The target was the ribosomal protein S18 acetylase RimI from Clostridium.

Target sequence: MVNIEFNYDDFKITSVKREDIDELNKWILLNDKCNEDAFSLDRQLFYRRFLEYYLTEEELFIKIEKNNEICGVFKGRFELEEKSELFIWLYIIDSKFRNKGLGNEILKEILKYFKKFYYIELFKVGVNVENKKAINFWNKAGFTKLRISKDFFEDTEENTADLIILTKLA

Starting minibinder: MSPKELERRARRERKKFIALTMFDLIQASYDALVAFVKEQGLEKNPAVQQMVAVVDALKELAGDYLWEWAKED

Co-folded model of the target and the binder:
Amino acid sequence: MVNIEFNYDDFKITSVKREDIDELNKWILLNDKCNEDAFSLDRQLFYRRFLEYYLTEEELFIKIEKNNEICGVFKGRFELEEKSELFIWLYIIDSKFRNKGLGNEILKEILKYFKKFYYIELFKVGVNVENKKAINFWNKAGFTKLRISKDFFEDTEENTADLIILTKLA
Amino acid sequence: MSPKELERRARRERKKFIALTMFDLIQASYDALVAFVKEQGLEKNPAVQQMVAVVDALKELAGDYLWEWAKED
Repeated sequence: MVNIEFNYDDFKITSVKREDIDELNKWILLNDKCNEDAFSLDRQLFYRRFLEYYLTEEELFIKIEKNNEICGVFKGRFELEEKSELFIWLYIIDSKFRNKGLGNEILKEILKYFKKFYYIELFKVGVNVENKKAINFWNKAGFTKLRISKDFFEDTEENTADLIILTKLA
Repeated sequence: MSPKELERRARRERKKFIALTMFDLIQASYDALVAFVKEQGLEKNPAVQQMVAVVDALKELAGDYLWEWAKED
């Protein structure tokens, strides 16, 4: 597991701890107002991800806090073979920060941190092809579509490629 | 990489496989219970709510044991 801690402005950016999981799960459920269900799987969403992160040296699990309240999460993994690449699995920021470009600013500071201290040369993110709002966000953050060949995605007659890989040079 | 370091990595990968597989099996059992409850229209039955809560608590307890085991070197 990778363990980090730094600040940007009045945001605190730290690795997730076991004790944070209940708060993270509550926070993410509040961002989905339509599905408050006692039988929901979302209540356990981050526990498995934390266990995997803890047991995996290359994984990142990061919370973003303002005024001691969770307002975002960043999760990913990096490959440490010959060239350092960071694959972003998840970046969620509270909607009240998206409209002012703060979501992009916080992301830039996270990427700068990994470039500086972990020598990352390339950032990658996978985005659901149907999530045009997310694609637009990553494009504005300087991520561009990787040239898709048949070797990356299996195309079907239904044209159901679920994921697009976007990249940014560090 | 030394033989000792290779053995150490293999132990960590085996530990990871066991822990995540156990969690996934427990989670799948819980999901099946919830799906059954919904199929039968029993979400508001108090006895069924209590049963689901007990299974959910057992799932959390198992997760806590897996975490304590994961912390061991």

All structures and binding outcomes below were computed, not measured.

## Mutant 1: G63L, D64N, W67Y

All three substitutions fell on binder helix 4. Gly63 had made a backbone hydrogen bond to target Tyr47, Asp64 had formed a salt bridge with target Arg18, and Trp67 had rested against target Arg18, Phe50 and Tyr54.

The mutant gained predicted affinity over the starting design and became the baseline. Leu63 had no steady contact, while Asn64 hydrogen-bonded to target Arg18. Tyr67 lay against target Arg18, Phe50 and Leu51 and hydrogen-bonded to the Tyr47 backbone. Binder Arg8 also gained a salt bridge with target Glu57. The new polar contacts may have helped, but no substitution could be credited alone.

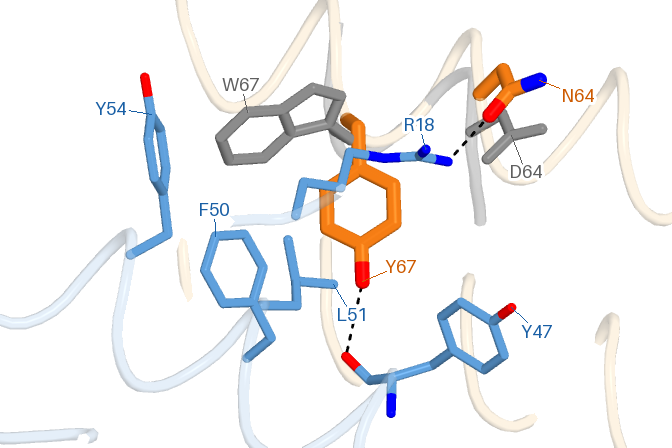
W67Y and D64N near target Arg18, Tyr47 and Phe50, with old side chains gray, new ones orange and target residues blue. Each close-up shows one of several predicted models, with close polar atoms joined by dashes; only those that persist from model to model count as bonds in the text.

## Mutant 2: R12Y, K16R, N64W

On helix 1, Arg12 had grazed target Tyr54 and Leu55, and Lys16 had touched target Leu55 and hydrogen-bonded to Thr56. Binder Asn64 had hydrogen-bonded to target Arg18.

Modeling suggested that these substitutions greatly loosened binding, so the baseline stayed. The mutant could not be placed reliably on the target. Bulkier side chains may have disrupted the two hydrogen bonds.

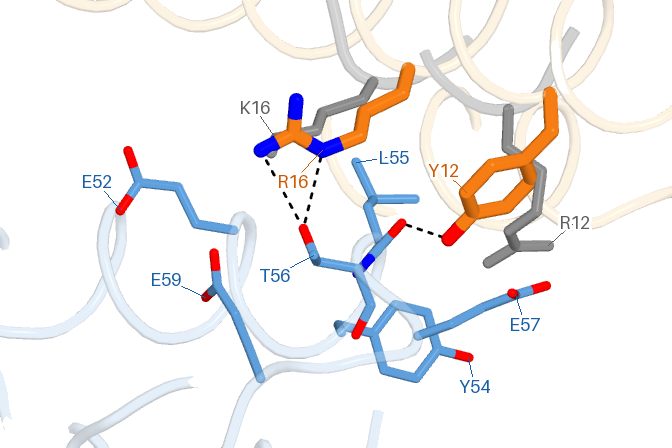
K16R and R12Y near target Tyr54, Leu55, Thr56 and Glu57.

## Mutant 3: K16A, F23R, A70L

Lys16 had contacted target Leu55 and Thr56, and Phe23, also on helix 1, had nestled against target Tyr47, Arg48 and Leu51. Ala70 on helix 4 had touched target Leu55.

The mutant showed sharply reduced predicted binding and was dropped. Its position was uncertain. Alanine could not supply the lysine's hydrogen bond, and a new arginine near target Arg48 may have been repelled.

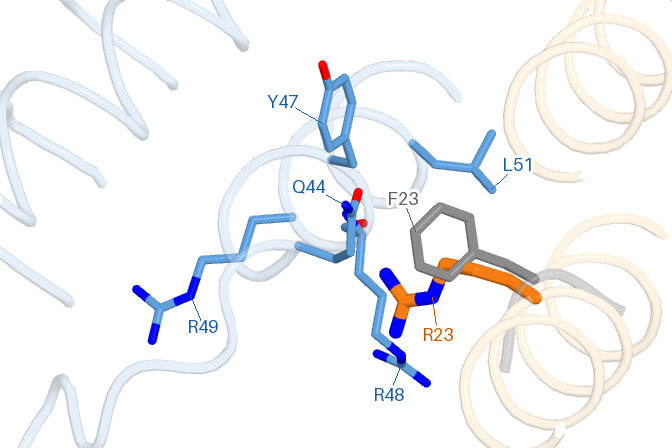
F23R laid onto the earlier design's pose, near target Tyr47, Arg48 and Leu51.

## Mutant 4: F23W, A70D

Phe23 had lain against target Tyr47, Arg48 and Leu51, and binder Ala70 against target Leu55.

This binder was predicted to be looser than the baseline and was set aside. No dependable binding geometry emerged. Tryptophan may have been too large, or aspartate poorly suited to a nonpolar neighbor.

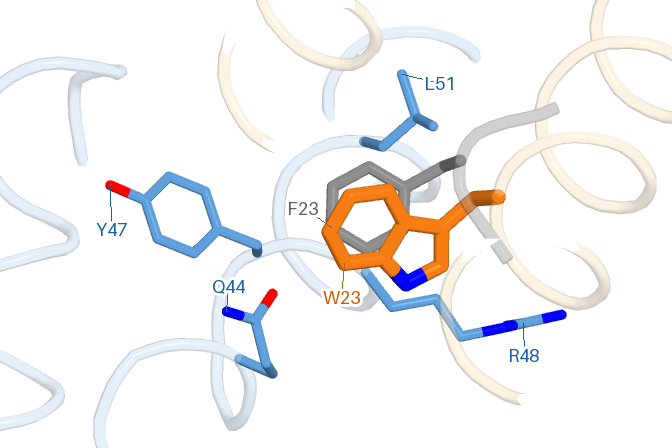
F23W near target Gln44, Tyr47, Arg48 and Leu51.

## Mutant 5: Q27F, Y67W, W69F

Gln27 on helix 1 had touched target Gln44. On helix 4, Tyr67 had contacted target Arg18, Phe50, Leu51 and the Tyr47 backbone, while binder Trp69 had no steady partner.

There was reason to expect stronger binding, and this mutant became the baseline. Phe27 still touched target Gln44, the restored Trp67 covered target Arg18, Phe50 and Tyr54, and binder Phe69 remained unengaged. Binder Phe23 also reached target Gln44, and binder Glu60 formed a salt bridge with target Arg43. Broader aromatic packing may have contributed, although the substitutions were not separated.

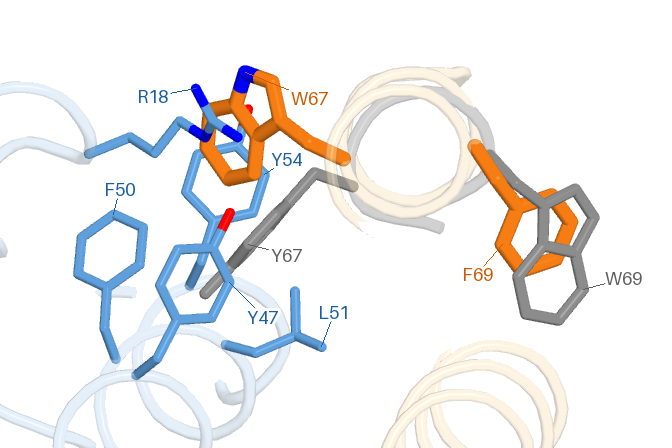
Y67W and W69F, shown with target Arg18, Phe50 and Tyr54.

## Mutant 6: K15M, A19V, K71V

On helix 1, Lys15 had rested on target Leu55, which binder Ala19 only brushed. Lys71 on helix 4 had grazed target Tyr54.

In the model, these substitutions disfavored complex formation, and they were not kept. Val19 packed against target Leu55 and Val71 against target Tyr54, while binder Trp67 reached target Leu51. However, binder positions 15 and 70 both lost contact with target Leu55, so the added nonpolar groups may have only traded one contact for another.

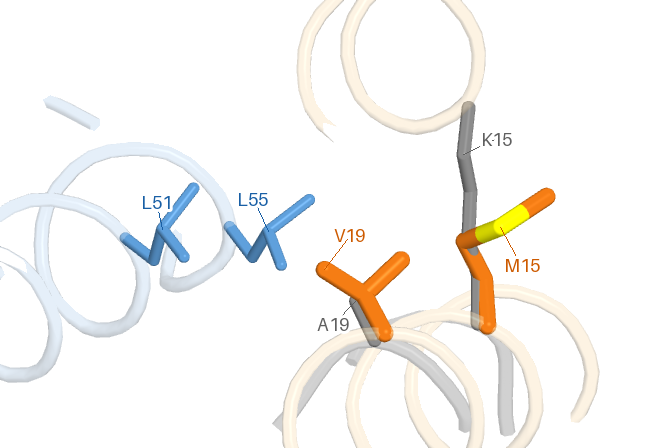
A19V and K15M near target Leu51 and Leu55.

## Mutant 7: K16Y, D24Y, E60W

Lys16 had contacted target Leu55 and Thr56. Asp24 on helix 1 and Glu60 on helix 4 had formed salt bridges with target Arg48 and Arg43, respectively.

The mutant suffered a large loss of predicted affinity and was discarded. Its contacts could not be assigned reliably. Replacing three charged residues with bulky aromatics probably sacrificed polar pairings and may have caused crowding.

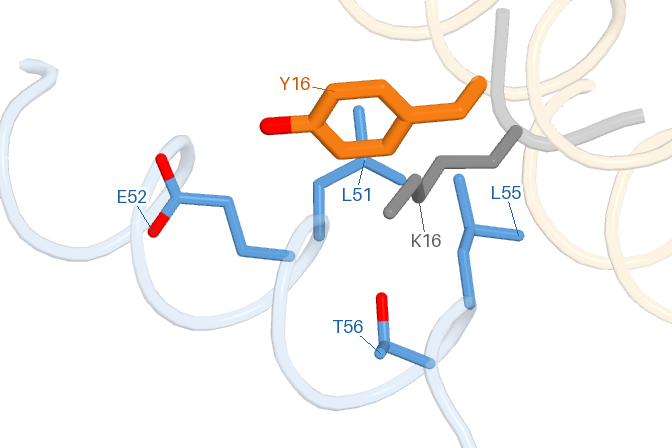
K16Y near target Leu51, Glu52, Leu55 and Thr56.

## Mutant 8: R9Q, A19R, L63V

Arg9 on helix 1 had formed a salt bridge with target Glu58. Binder Ala19 had lightly touched target Leu55, as binder Leu63 had target Arg18 and Tyr47.

Modeling suggested much looser binding, and the baseline stood. No convincing pose was found. Glutamine removed a charge facing an acidic loop, and arginine may have fitted poorly into an alanine's space.

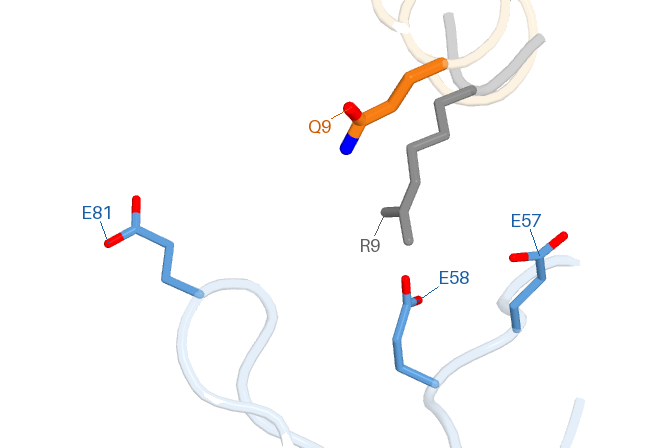
R9Q near target Glu57, Glu58 and Glu81.

## Mutant 9: E7A, L58D

Neither Glu7 on helix 1 nor Leu58 in a binder loop had steadily contacted the target.

The mutant showed improved predicted binding and became the baseline. Neither new residue engaged the target. Elsewhere, binder Leu63 and Trp67 gained backbone hydrogen bonds to target Tyr47, against which Leu63 also packed, while binder Lys15 and Ala70 lost contact with target Leu55. An indirect shift in the seating of helix 4 was a possible explanation.

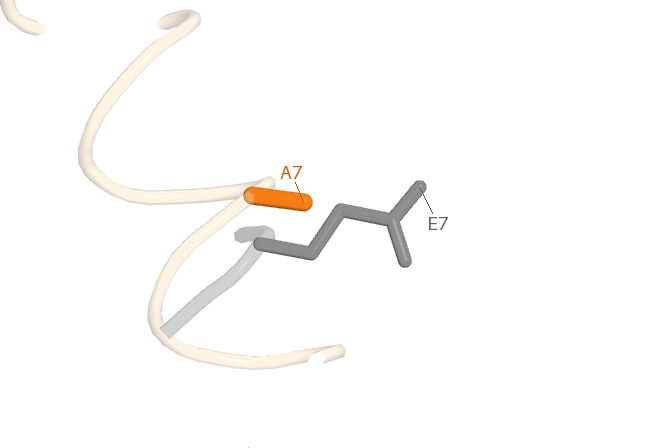
E7A, with no target residue close enough to draw.

## Mutant 10: M1Q, T21V, E72Q

Met1 and Glu72 in binder loops and Thr21 on helix 1 had no lasting target contacts.

Predicted binding was roughly on par with the baseline, which was retained. The new residues also made no steady contact. Binder Arg9 no longer sat near the like-charged target Lys83, but this brought no evident benefit.

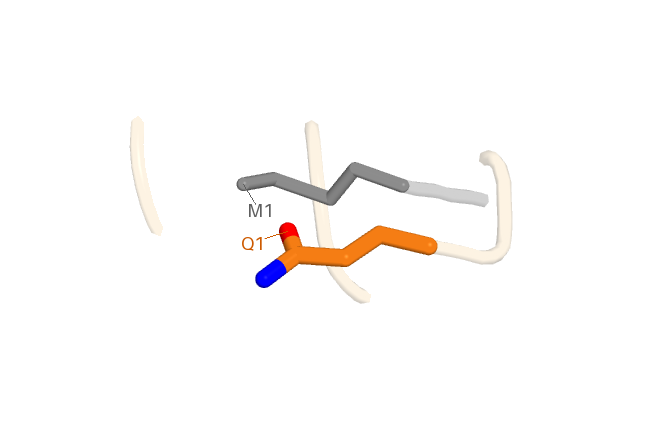
M1Q, with no target residue close enough to draw.

## Mutant 11: L63F, W67F, K71E

Leu63 had packed against target Tyr47, Trp67 against target Arg18, Phe50 and Tyr54, and binder Lys71 against target Tyr54. The first two had also made backbone hydrogen bonds to target Tyr47.

There was reason to expect weaker binding, so the baseline stayed. All three positions kept their packing partners, and binder Ala70 regained target Leu55. Both hydrogen bonds disappeared, however, along with the salt bridge from binder Arg9 to target Glu57. These polar losses may have outweighed the packing.

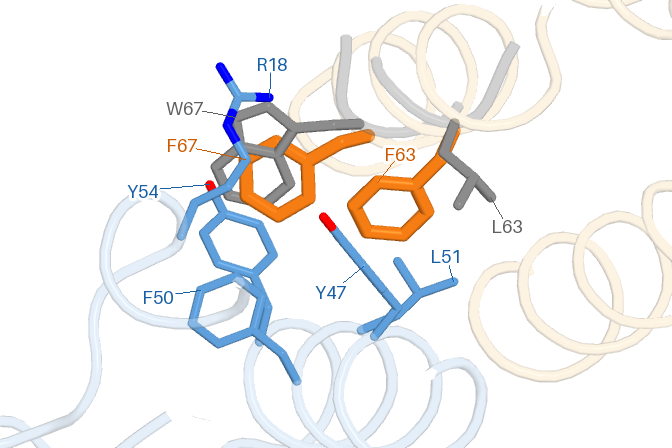
W67F and L63F near target Arg18, Tyr47, Phe50 and Tyr54.

## Mutant 12: R8F, K71N

Arg8 on helix 1 had formed a salt bridge with target Glu57, and binder Lys71 had leaned on target Tyr54.

The pair was predicted to strongly disfavor complex formation and was dropped. Asn71 kept the packing and added a hydrogen bond to target Tyr54, and binder Asp24 packed against target Arg48. However, Phe8 found no steady partner, and binder Trp67 lost its backbone hydrogen bond to target Tyr47. Losing that bond and the salt bridge may have mattered more than the gains.

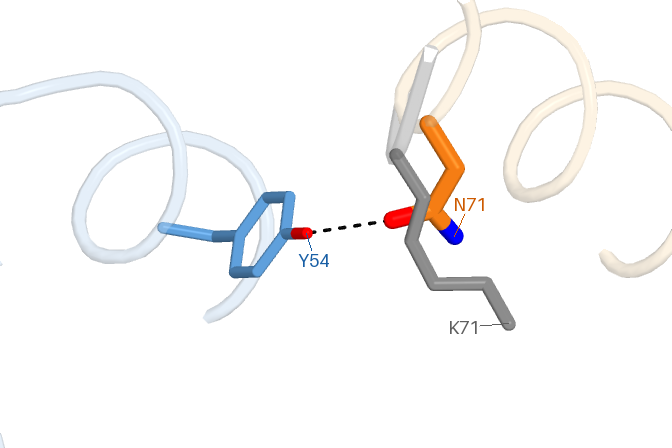
K71N near target Tyr54.

## Mutant 13: A32E, E60D

In this baseline, neither Ala32 on helix 2 nor Glu60 on helix 4 had a steady target partner.

The mutant roughly kept its predicted affinity and was not carried forward. Neither new residue engaged the target, which probably explained the tolerance. Binder Arg9 again lost its proximity to target Lys83 without apparent benefit.

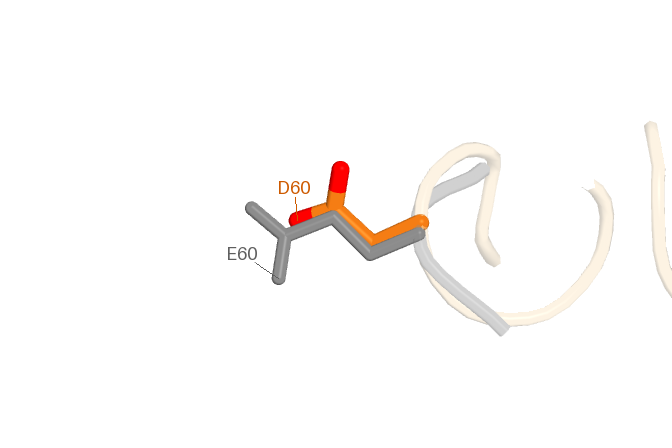
E60D, with no target residue close enough to draw.

## Mutant 14: R12S, L20F, F23M

Along helix 1, Arg12 had hydrogen-bonded to the target Tyr54 backbone and touched Leu55. Binder Leu20 had sat among target Arg48, Leu51 and Glu52, and binder Phe23 against target Tyr47 and Arg48.

Modeling suggested that binding loosened greatly, and the baseline was kept. The arrangement of the complex was unresolved. Serine was probably too short to replace arginine, and the other substitutions may have spoiled the nonpolar fit.

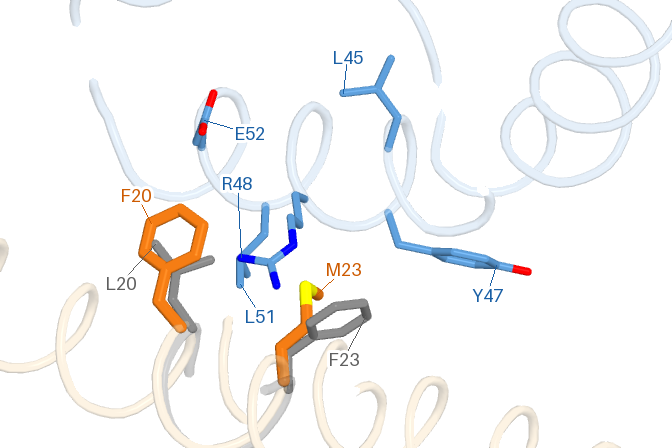
F23M and L20F near target Tyr47, Arg48, Leu51 and Glu52.

## Mutant 15: R8N, F23E, D24F

Arg8 and Asp24 had formed salt bridges with target Glu57 and Arg48, respectively. Binder Phe23 had rested against target Tyr47 and Arg48.

The mutant showed greatly reduced predicted binding and was discarded. It had no trustworthy pose. Removing two charge pairs and an aromatic contact together was a plausible cause.

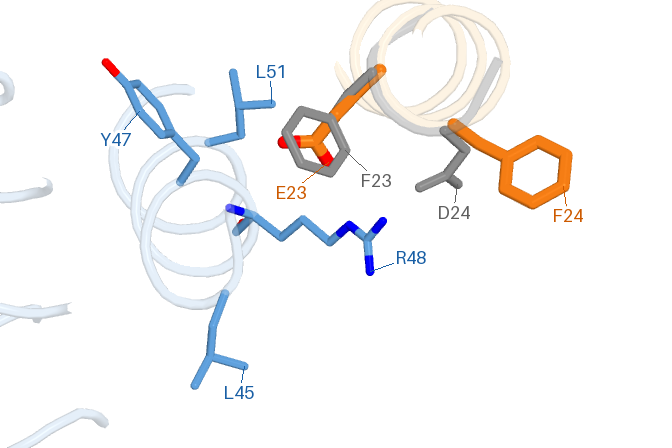
F23E and D24F near target Tyr47, Arg48 and Leu51.

## Overall best design

Mutant 9 was the best design, with far stronger predicted binding than the start. It carried E7A, Q27F, L58D, G63L, D64N and W69F, with Trp67 restored.

Final sequence: MSPKELARRARRERKKFIALTMFDLIFASYDALVAFVKEQGLEKNPAVQQMVAVVDADKELALNYLWEFAKED

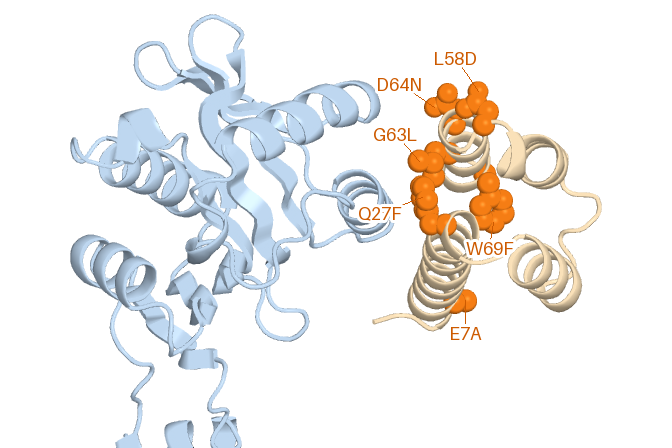
The final complex, with the target pale blue, the binder pale orange and side chains that differ from the start as orange spheres.

## What the predictions favored

On binder helix 1, the predictions favored a nonpolar center flanked by matching charges. Leu20 and Phe23 covered the target helix around Tyr47, Arg48 and Leu51, and the binder's acidic Asp24 paired with target Arg48. The binder's basic Arg8 and Arg9 faced target Glu57 and Glu58, while its long Arg12 and Lys16 side chains combined packing on target Leu55 with nearby hydrogen bonds.

On helix 4, they favored Leu63 against target Tyr47, a hydrogen-bonding Asn64 beside target Arg18, and Lys71 along target Tyr54. Binder position 67 suited a large aromatic over target Arg18 and Phe50, with tyrosine and tryptophan each appearing in an improved mutant. Positions outside the interface could also help indirectly.

The predictions argued against trading the paired charges for aromatics, or replacing binder Lys16, Phe23 or Lys71. Every mutant that did so had weaker predicted binding, although each carried several substitutions, so the cost at any single position remained an inference.